Shaping an antibody against a HEAT repeat protein

A single histidine, the only one in the target's sequence, sits near the end of a helix rich in leucine, valine and alanine, with arginines and an aspartate nearby. The target is a HEAT repeat domain-containing protein from the bacterial candidate phyla, possibly just one domain of it, and the binder is an antibody Fv. Every structure and outcome here is computed, and none is measured.

Target sequence: MLIQTDDALVGLILQVAARDASIARVLRDICALEPRVRRSALGLVGVHAAGRRVAPDFAECLGALGRDEVARRIAEALAPR

Starting heavy (VH) and light (VL) chains: VH: QVQLVQSGPEVKKPGASVKVSCKASGYTFTDSAYSWVRQAPGQGLEWLGWIDAYNGKTNYAQKFQGRVTMTTDTSTSTASMELRSLRSDDTAVYYCARMLFLGFGDIIIFLPGKGTPWGQGTLVTVSS VL: DIQMTQSPVSLSASVGDRVTITCRASQSIYNGLNWYQQKPGRAPKLLIYYASNRPTGGPSRFSGRGSETEFSLTISSLQPEDFATYYCQQGFSIRVTFGQGTKLEIK

Structure prediction before any mutation:
């Protein structure tokens, strides 16, 4: 089902975070932002990425991070104790 | 609650170097990047560079390339900026500030989510 | 580097006035524009980030707008404590730049 796309993207994002603490730090901070502020920050990332060579899933992951449920799941998974 | 406390004022002669320190408290030091900004008397704000305390990566303003070095000391939660070959027009108040930036490779953006405290400023006077 | 040009350089206004300060970028910075307030003898304080967002607890009389190259800061009803210099700052590129500042004097 297409609902699996967000589940798959969350999984991919968390795999990247598990392997790179610098990215995990960034993701935790972005996903904790208020929704409107988070989408503004992600818009800046997207504009910077335009015309650059990026991983095939980058745009989909960026879009997913703009969705409130995905951001909440990532923030909860990466929250400090 | 989050604080940046800077070292005291300095008086230097032309040609000398100065090192200004900035001690952070009230949050995890390595979660942040620190900018250095100066302000000459009666003038505007001028950015010198930033350092990411997590990985030590720096970016300096082109004007200060070759004259400025920024470092961090995780054990003391301190960011430092050294400016060399001082001239009289380096007389200014030097501020440290937490300006948190996101990095995905070389994409860096301002991230305000942890606040943006500034130190109290350090007057550096350069005179003959 | 991205140049940030503020106008006016200075202005005088009365308590209760609506004032607007502008900031123009030499290239598109999307929404990556912040505004700072600096009172004499003090460090700057963040007023607005991402063109239009107030930090938690910031006064609602301050509002920002704009995108790409043209931005403005508006104070809807000027208060005596708003006497200060205002700076725009782009946080779009790897190298930060500030506008020259706008000094607001209250009559």
């Amino acid at each position: 089902m297409l609902i699996q796309t967000d589940d798959a993207l969350v999984g991919l994002i968390l795999q990247v975070a598990a392997r790179d603490a610098s990215i995990a730090r960034v993701l935790r901070d972005i996903c904790a932002l208020e929704p409107r502020v988070r989408r503004s920050a992600l818009g800046l990332v997207g504009v910077h990425a335009a015309g650059r060579r990026v991983a095939p899933d980058f745009a989909e992951c960026l879009g997913a991070l703009g969705r409130d449920e995905v951001a909440r799941r990532i923030a909860e998974a990466l929250a400090p104790r | 609650q989050v604080q940046l406390v800077q070292s005291g004022p300095e008086v230097k002669k032309p040609g000398a170097s100065v090192k200004v320190s900035c001690k952070a408290s009230g949050y995890t030091f390595t979660d942040s990047a620190y900018s250095w900004v100066r302000q000459a008397p009666g003038q505007g704000l001028e950015w010198l560079g930033w350092i990411d305390a997590y990985n030590g990566k720096t970016n300096y303003a082109q004007k200060f390339q070759g004259r400025v070095t920024m470092t961090t000391d995780t054990s003391t939660s301190t960011a430092s900026m050294e400016l060399r070959s001082l001239r009289s027009d380096d007389t200014a108040v030097y501020y440290c500030a937490r300006m948190l930036f996101l990095g995905f490779g070389d994409i860096i953006i301002f991230l305000p989510g942890k606040g943006t405290p500034w130190g109290q400023g350090t007057l550096v006077t350069v005179s003959s | 580097d991205i140049q940030m040009t503020q106008s006016p350089v200075s202005l005088s206004a009365s308590v209760g006035d609506r004032v607007t300060i502008t900031c123009r970028a030499s290239q598109s910075i999307y929404n990556g524009l912040n505004w700072y307030q600096q009172k004499p003898g003090r460090a700057p304080k963040l007023l607005i980030y991402y063109a239009s967002n107030r930090p938690t607890g910031g006064p609602s009389r301050f509002s920002g707008r704009g995108s790409e190259t043209e931005f403005s800061l508006t104070i809807s009803s000027l208060q005596p404590e708003d006497f200060a210099t205002y700076y725009c700052q782009q946080g779009f590129s790897i190298r930060v730049t500030f506008g020259q500042g706008t000094k607001l004097e209250i009559k």

Numbering is sequential along each chain. Antibody residues are marked heavy or light, and all others belong to the target. The start is the initial running best.

What happens with heavy S32Y and light I29V/F92Y? Heavy S32 grazes R25 and light I29 grazes L44, while light F92, in CDR-L3, lies against L44, V47 and H48 and makes a backbone hydrogen bond to that histidine.

Result: the design ranks far worse than the start. It has no reliable pose, so contacts cannot show which change is responsible.

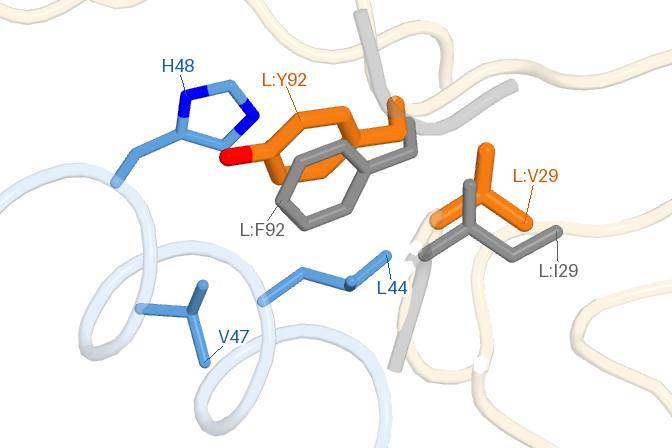
Light F92Y and I29V beside L44, V47 and H48, with old side chains gray, new ones orange and target residues blue. Throughout, dashed lines are the polar contacts of just the one model drawn; some don't hold up in repeat predictions, and the text doesn't count them.

Does branching matter in heavy I107L? This CDR-H3 isoleucine rests on H48, A49 and R52.

Result: the change is predicted to weaken binding. The leucine finds no lasting contact, and heavy L102 leaves V26 and I30 while heavy I109 leaves L44. Moving the branch one carbon outward may disturb how the whole loop sits.

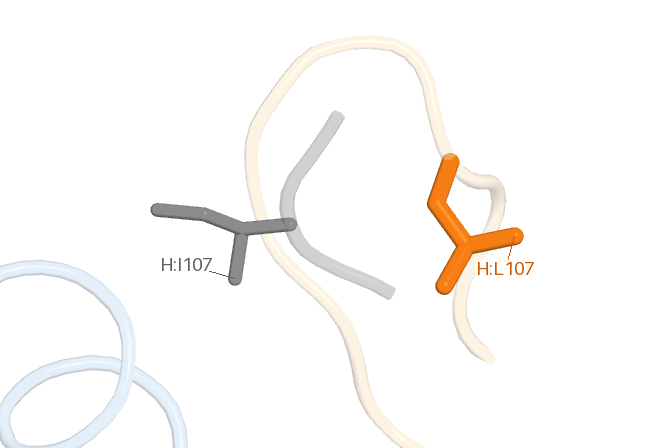
Heavy I107L, with the old binder overlaid on the new pose and no target residue near enough to draw.

What does heavy S32Y do alone? The CDR-H1 serine only brushes R25.

Result: the design scores below the start. No dependable pose emerges; perhaps there is too little room for a ring.

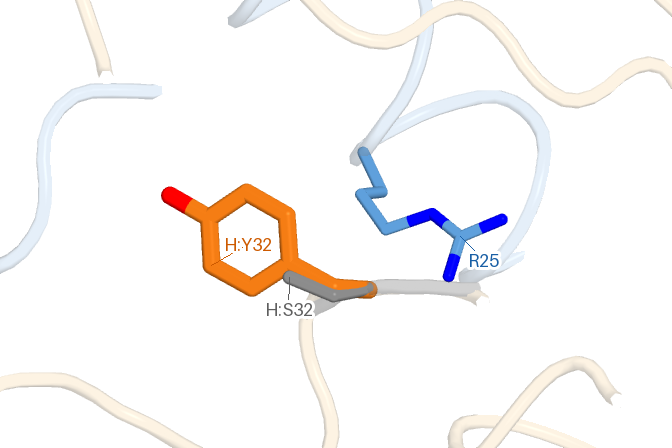
Heavy S32Y near R25.

How about heavy I109V with light N53H/F92Y? Heavy I109 covers L44 and H48, light N53 hydrogen-bonds to R36 and touches V37, and light F92 sits on L44, V47 and H48.

Result: this design is predicted to bind more tightly and becomes the running best, carrying all three changes forward. Light H53 lies against R36 and V37 and hydrogen-bonds to S40, whose backbone also gains a bond from light N31. Light Y92 keeps the phenylalanine's contacts, whereas heavy V109 merely grazes V26, which heavy L102 releases. The bonds around S40 may explain the gain, but no change is isolated.

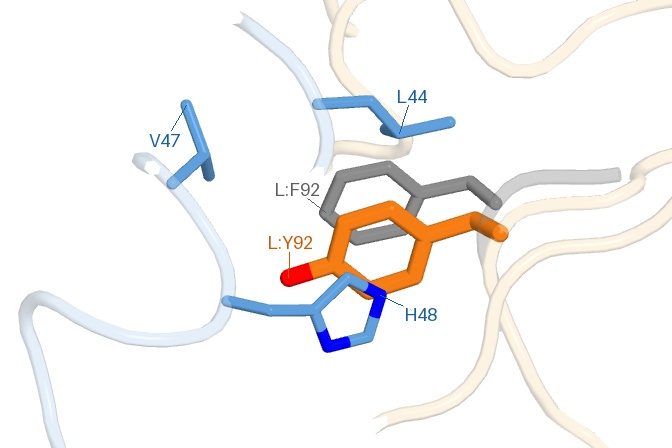
Light F92Y against L44, V47 and H48.

What follows from heavy D52K/I107G/L111I? Heavy D52, in CDR-H2, forms a salt bridge with R25, heavy I107 now has no stable partner, and heavy L111 lies on D29 and L33.

Result: the design ranks worse than the running best. Heavy K52 and I111 make no lasting contact, and heavy G107 just reaches H48. Heavy D31 picks up R25 and heavy L100 meets D29, apparently without compensating. Placing a positive charge near an arginine is one plausible cost.

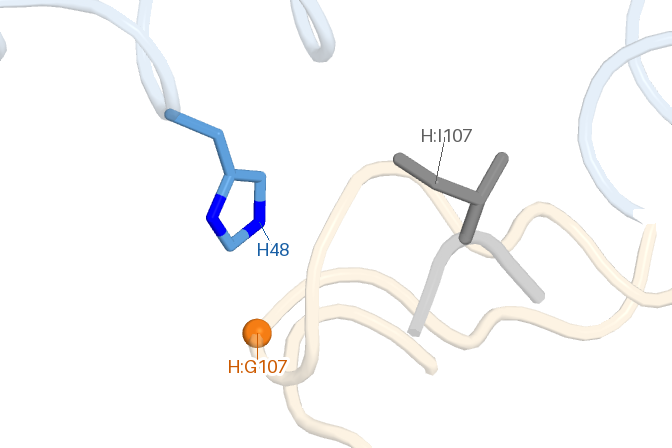
Heavy I107G near H48, with the old binder overlaid on the new pose.

What of heavy F104P/G105A with light G32N? Here heavy F104 skims V45 and R52, heavy G105 has no regular contact, and light G32 skims L44.

Result: the combination is predicted to be severely damaging, and no pose can be trusted. Adding a proline and removing two glycines may restrict backbone shapes the loops need.

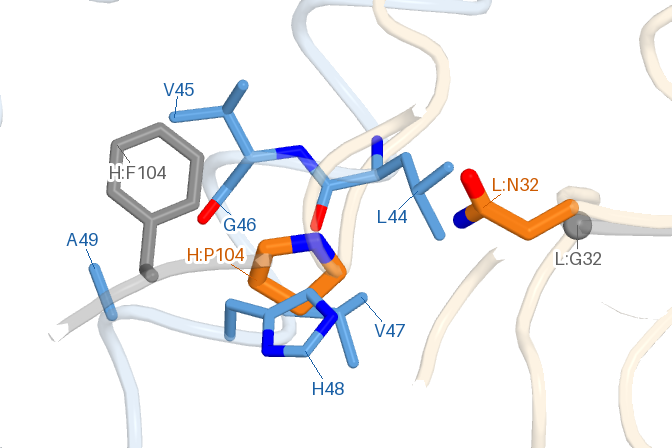
Heavy F104P and light G32N overlaid on the earlier pose, beside the target stretch from L44 to A49.

How does heavy D52F/I107L/K114R fare? Heavy D52 pairs with R25, heavy I107 lacks a stable contact, and heavy K114 pairs with D29 while lying near the like charge of R28.

Result: weaker binding is predicted. Heavy R114 preserves the bridge to D29, but heavy F52 and L107 hold nothing steadily. Although heavy D31 again takes up R25, losing the aspartate at heavy 52 may contribute, as may the leucine that scored lower alone.

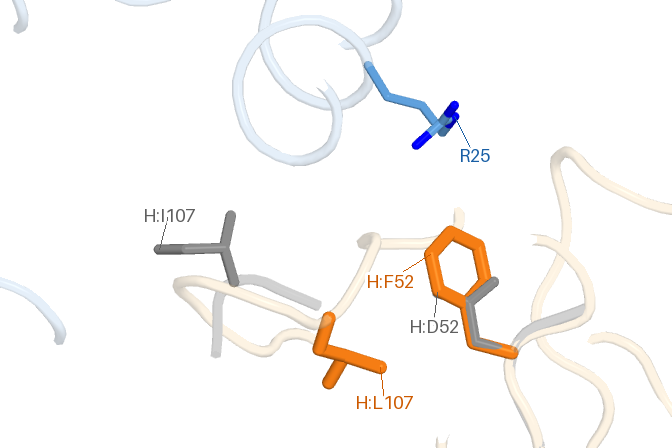
Heavy I107L and D52F with R25, the old binder overlaid on the new pose.

What about heavy S32D/I107L with light Y92T? Heavy S32 brushes R25, heavy I107 has no fixed partner, and light Y92 covers L44, V47 and H48.

Result: the design scores far below the running best. Neither heavy replacement makes a lasting contact, and light T92 only grazes L44, without the backbone bond to H48. Threonine is probably too small for this patch, though it is not tested alone.

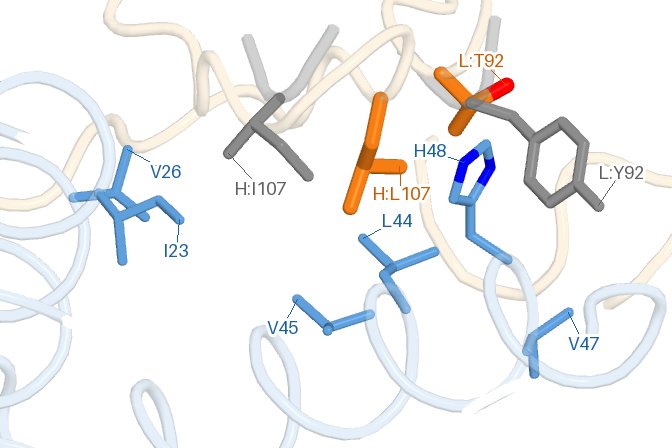
Light Y92T and heavy I107L with I23, V26, L44, V45, V47 and H48.

What happens when three tyrosines change in light Y30E/Y50F/Y92L? Light Y30 lies on G43, L44 and V47, light Y50 on V37, S40 and A41, and light Y92 on L44, V47 and H48.

Result: binding is predicted to be much weaker. Light F50 retains its predecessor's contacts and adds L44, but light E30 gives up G43 and light L92 holds only H48. Light N31 trades its bond to S40 for contact with L44. Broad rings likely cover this nonpolar helix face better than a carboxylate or a leucine.

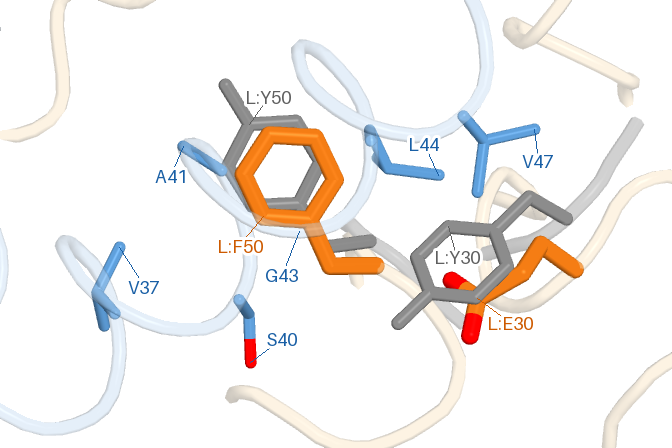
Light Y50F and Y30E with V37, S40, A41, G43, L44 and V47.

Where does heavy S32Y/Y54W with light Y92D lead? Heavy S32 brushes R25, heavy Y54 leans on it, and light Y92 covers the patch around V47.

Result: the design ranks far worse, with no credible pose. Heavy S32Y already scored lower alone, and burying an aspartate against leucine and valine could add to the cost.

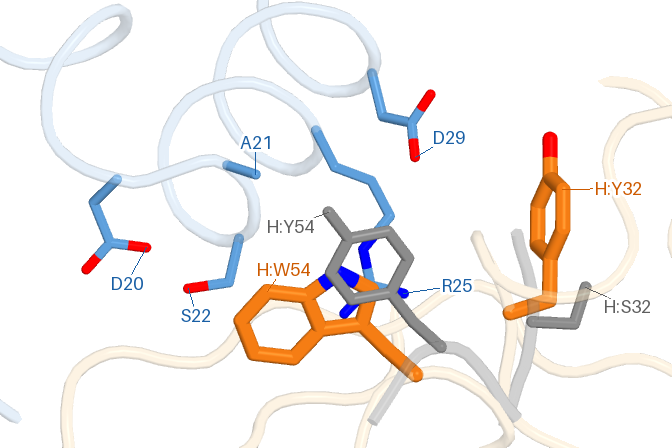
Heavy Y54W and S32Y near D20, A21, S22, R25 and D29.

And heavy L102T/V109F with light Y50Q? Heavy L102 now just reaches A41 and heavy V109 just reaches V26, while light Y50 spreads over V37, S40 and A41.

Result: this set is predicted to weaken binding greatly. The pose is too uncertain to read, though replacing leucine and tyrosine with polar side chains may suit the greasy surface poorly.

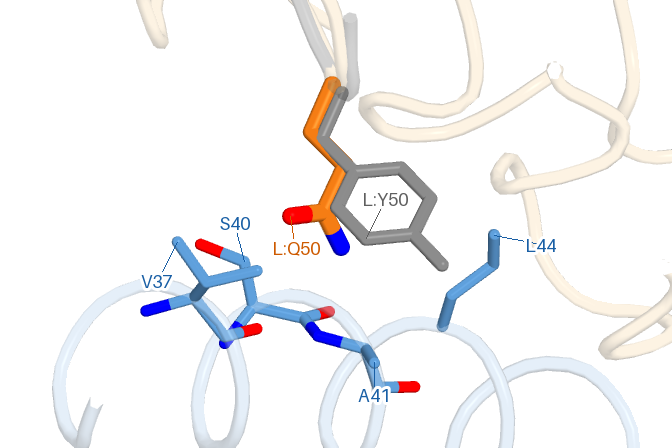
Light Y50Q overlaid on the earlier pose, with V37, S40, A41 and L44.

What does heavy G103N do? This CDR-H3 glycine has no consistent contact with the target.

Result: the change is predicted to be advantageous and is carried into the new running best. The asparagine itself only brushes V26, but its neighbours, heavy L102 and F104, now both settle on that valine, and heavy D31 pairs with R25. The benefit is probably indirect, with a less flexible backbone positioning the nonpolar residues on either side.

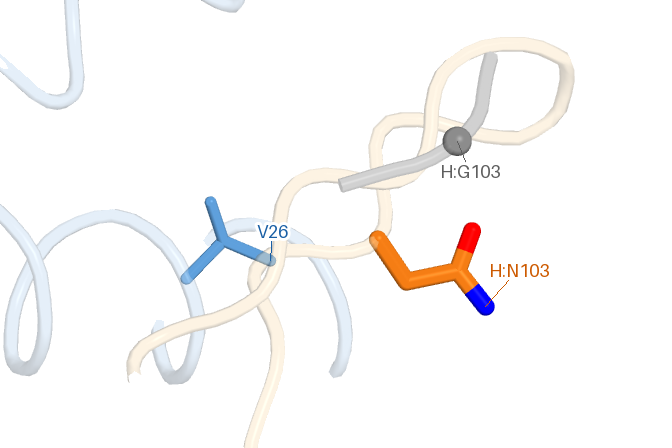
Heavy G103N near V26, with the old binder overlaid on the new pose.

What comes of heavy S32Y/F104Y/G113T? Heavy S32 and G113 have no lasting contacts, while heavy F104 nestles among V26, I30, V45 and F58.

Result: the design falls far below the running best in score. Heavy Y104 keeps only F58, heavy L102 loses I30 while gaining V45, heavy Y32 grazes D29, and heavy T113 holds nothing. A hydroxyl may be unwelcome in this nonpolar pocket, although heavy S32Y clouds the comparison.

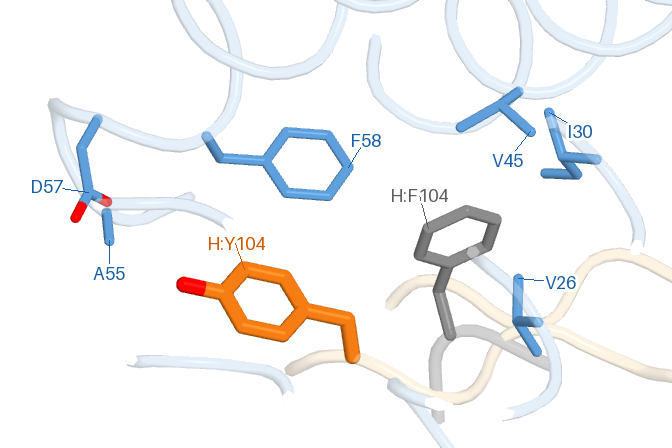
Heavy F104Y with V26, I30, V45, A55, D57 and F58.

How does heavy F104Y/I107V with light G32L compare? Heavy F104 fills that pocket, heavy I107 now rests on V45, H48, A49 and R52, and light G32 skims L44.

Result: it is predicted to bind far more weakly and yields no reliable pose. The hydroxyl is again a suspect, but so are the shortened side chain at heavy 107 and the added bulk at light 32.

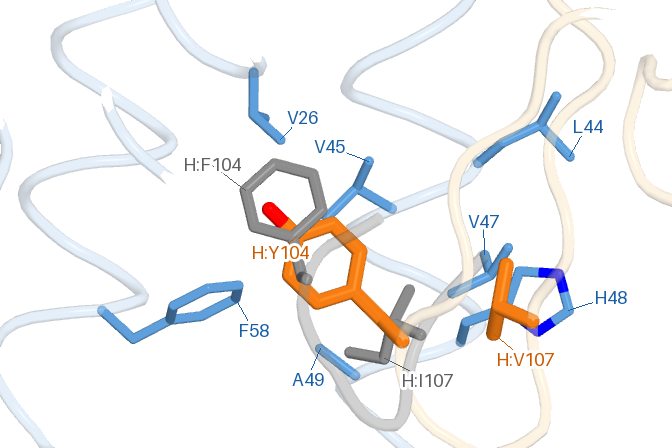
Heavy I107V and F104Y overlaid on the earlier pose, with V26, L44, V45, V47, H48, A49 and F58.

What about light N31D/G32N/H53K? Light N31 bonds to the S40 backbone and touches L44, light G32 skims L44, and light H53 contacts R36, V37 and S40.

Result: the design ranks far worse. Light K53 reproduces the histidine's contacts and light N32 meets L44, but light D31 loses the hydrogen bond, perhaps because aspartate cannot donate one as asparagine can. Light Y30 also slips off G43 and L44, and heavy D31 lets go of R25.

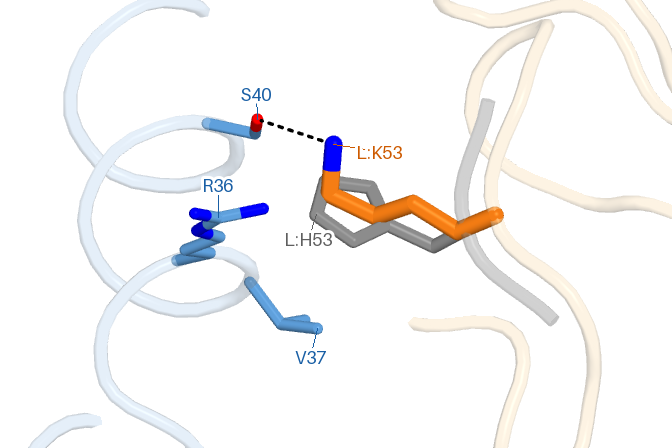
Light H53K with R36, V37 and S40.

The overall best carries heavy G103N/I109V and light N53H/F92Y. It ranks far better than the start, and its predicted interface is moderately confident.

Final sequence: VH: QVQLVQSGPEVKKPGASVKVSCKASGYTFTDSAYSWVRQAPGQGLEWLGWIDAYNGKTNYAQKFQGRVTMTTDTSTSTASMELRSLRSDDTAVYYCARMLFLNFGDIIVFLPGKGTPWGQGTLVTVSS VL: DIQMTQSPVSLSASVGDRVTITCRASQSIYNGLNWYQQKPGRAPKLLIYYASHRPTGGPSRFSGRGSETEFSLTISSLQPEDFATYYCQQGYSIRVTFGQGTKLEIK

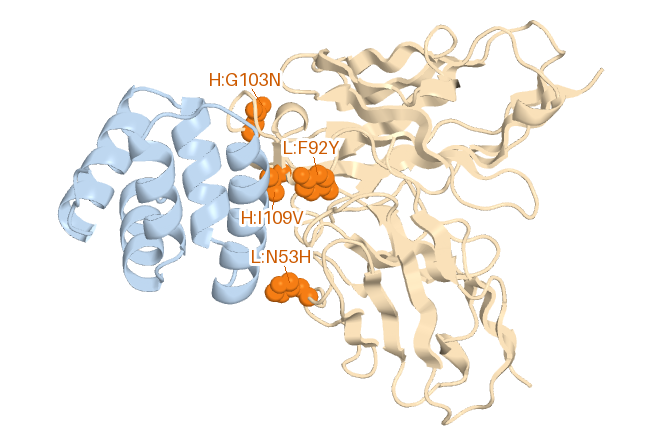
The final complex, with the target pale blue, the binder pale orange and side chains that differ from the start as orange spheres.

What, then, does this target want? The predictions favor nonpolar CDR-H3 side chains: heavy L102 and F104 on V26 and I30, with the phenylalanine reaching V45 and F58, heavy I107 by H48 and A49, heavy V109 on L44 and V45, and heavy L111 on L33. Asparagine at heavy 103 appears to support that arrangement. They also favor aromatic rings at light 30, 50 and 92 along the L44 helix, hydrogen bonds from light N31 and H53 to S40, and an acidic partner for R25, finally heavy D31.

Heavy S32Y and I107L are the clearest changes to avoid, since each scores lower alone. On evidence from combinations only, the predictions also discourage replacing heavy F104 or D52, enlarging light G32, putting an acid at light 30 or 31, and removing the ring at light 92.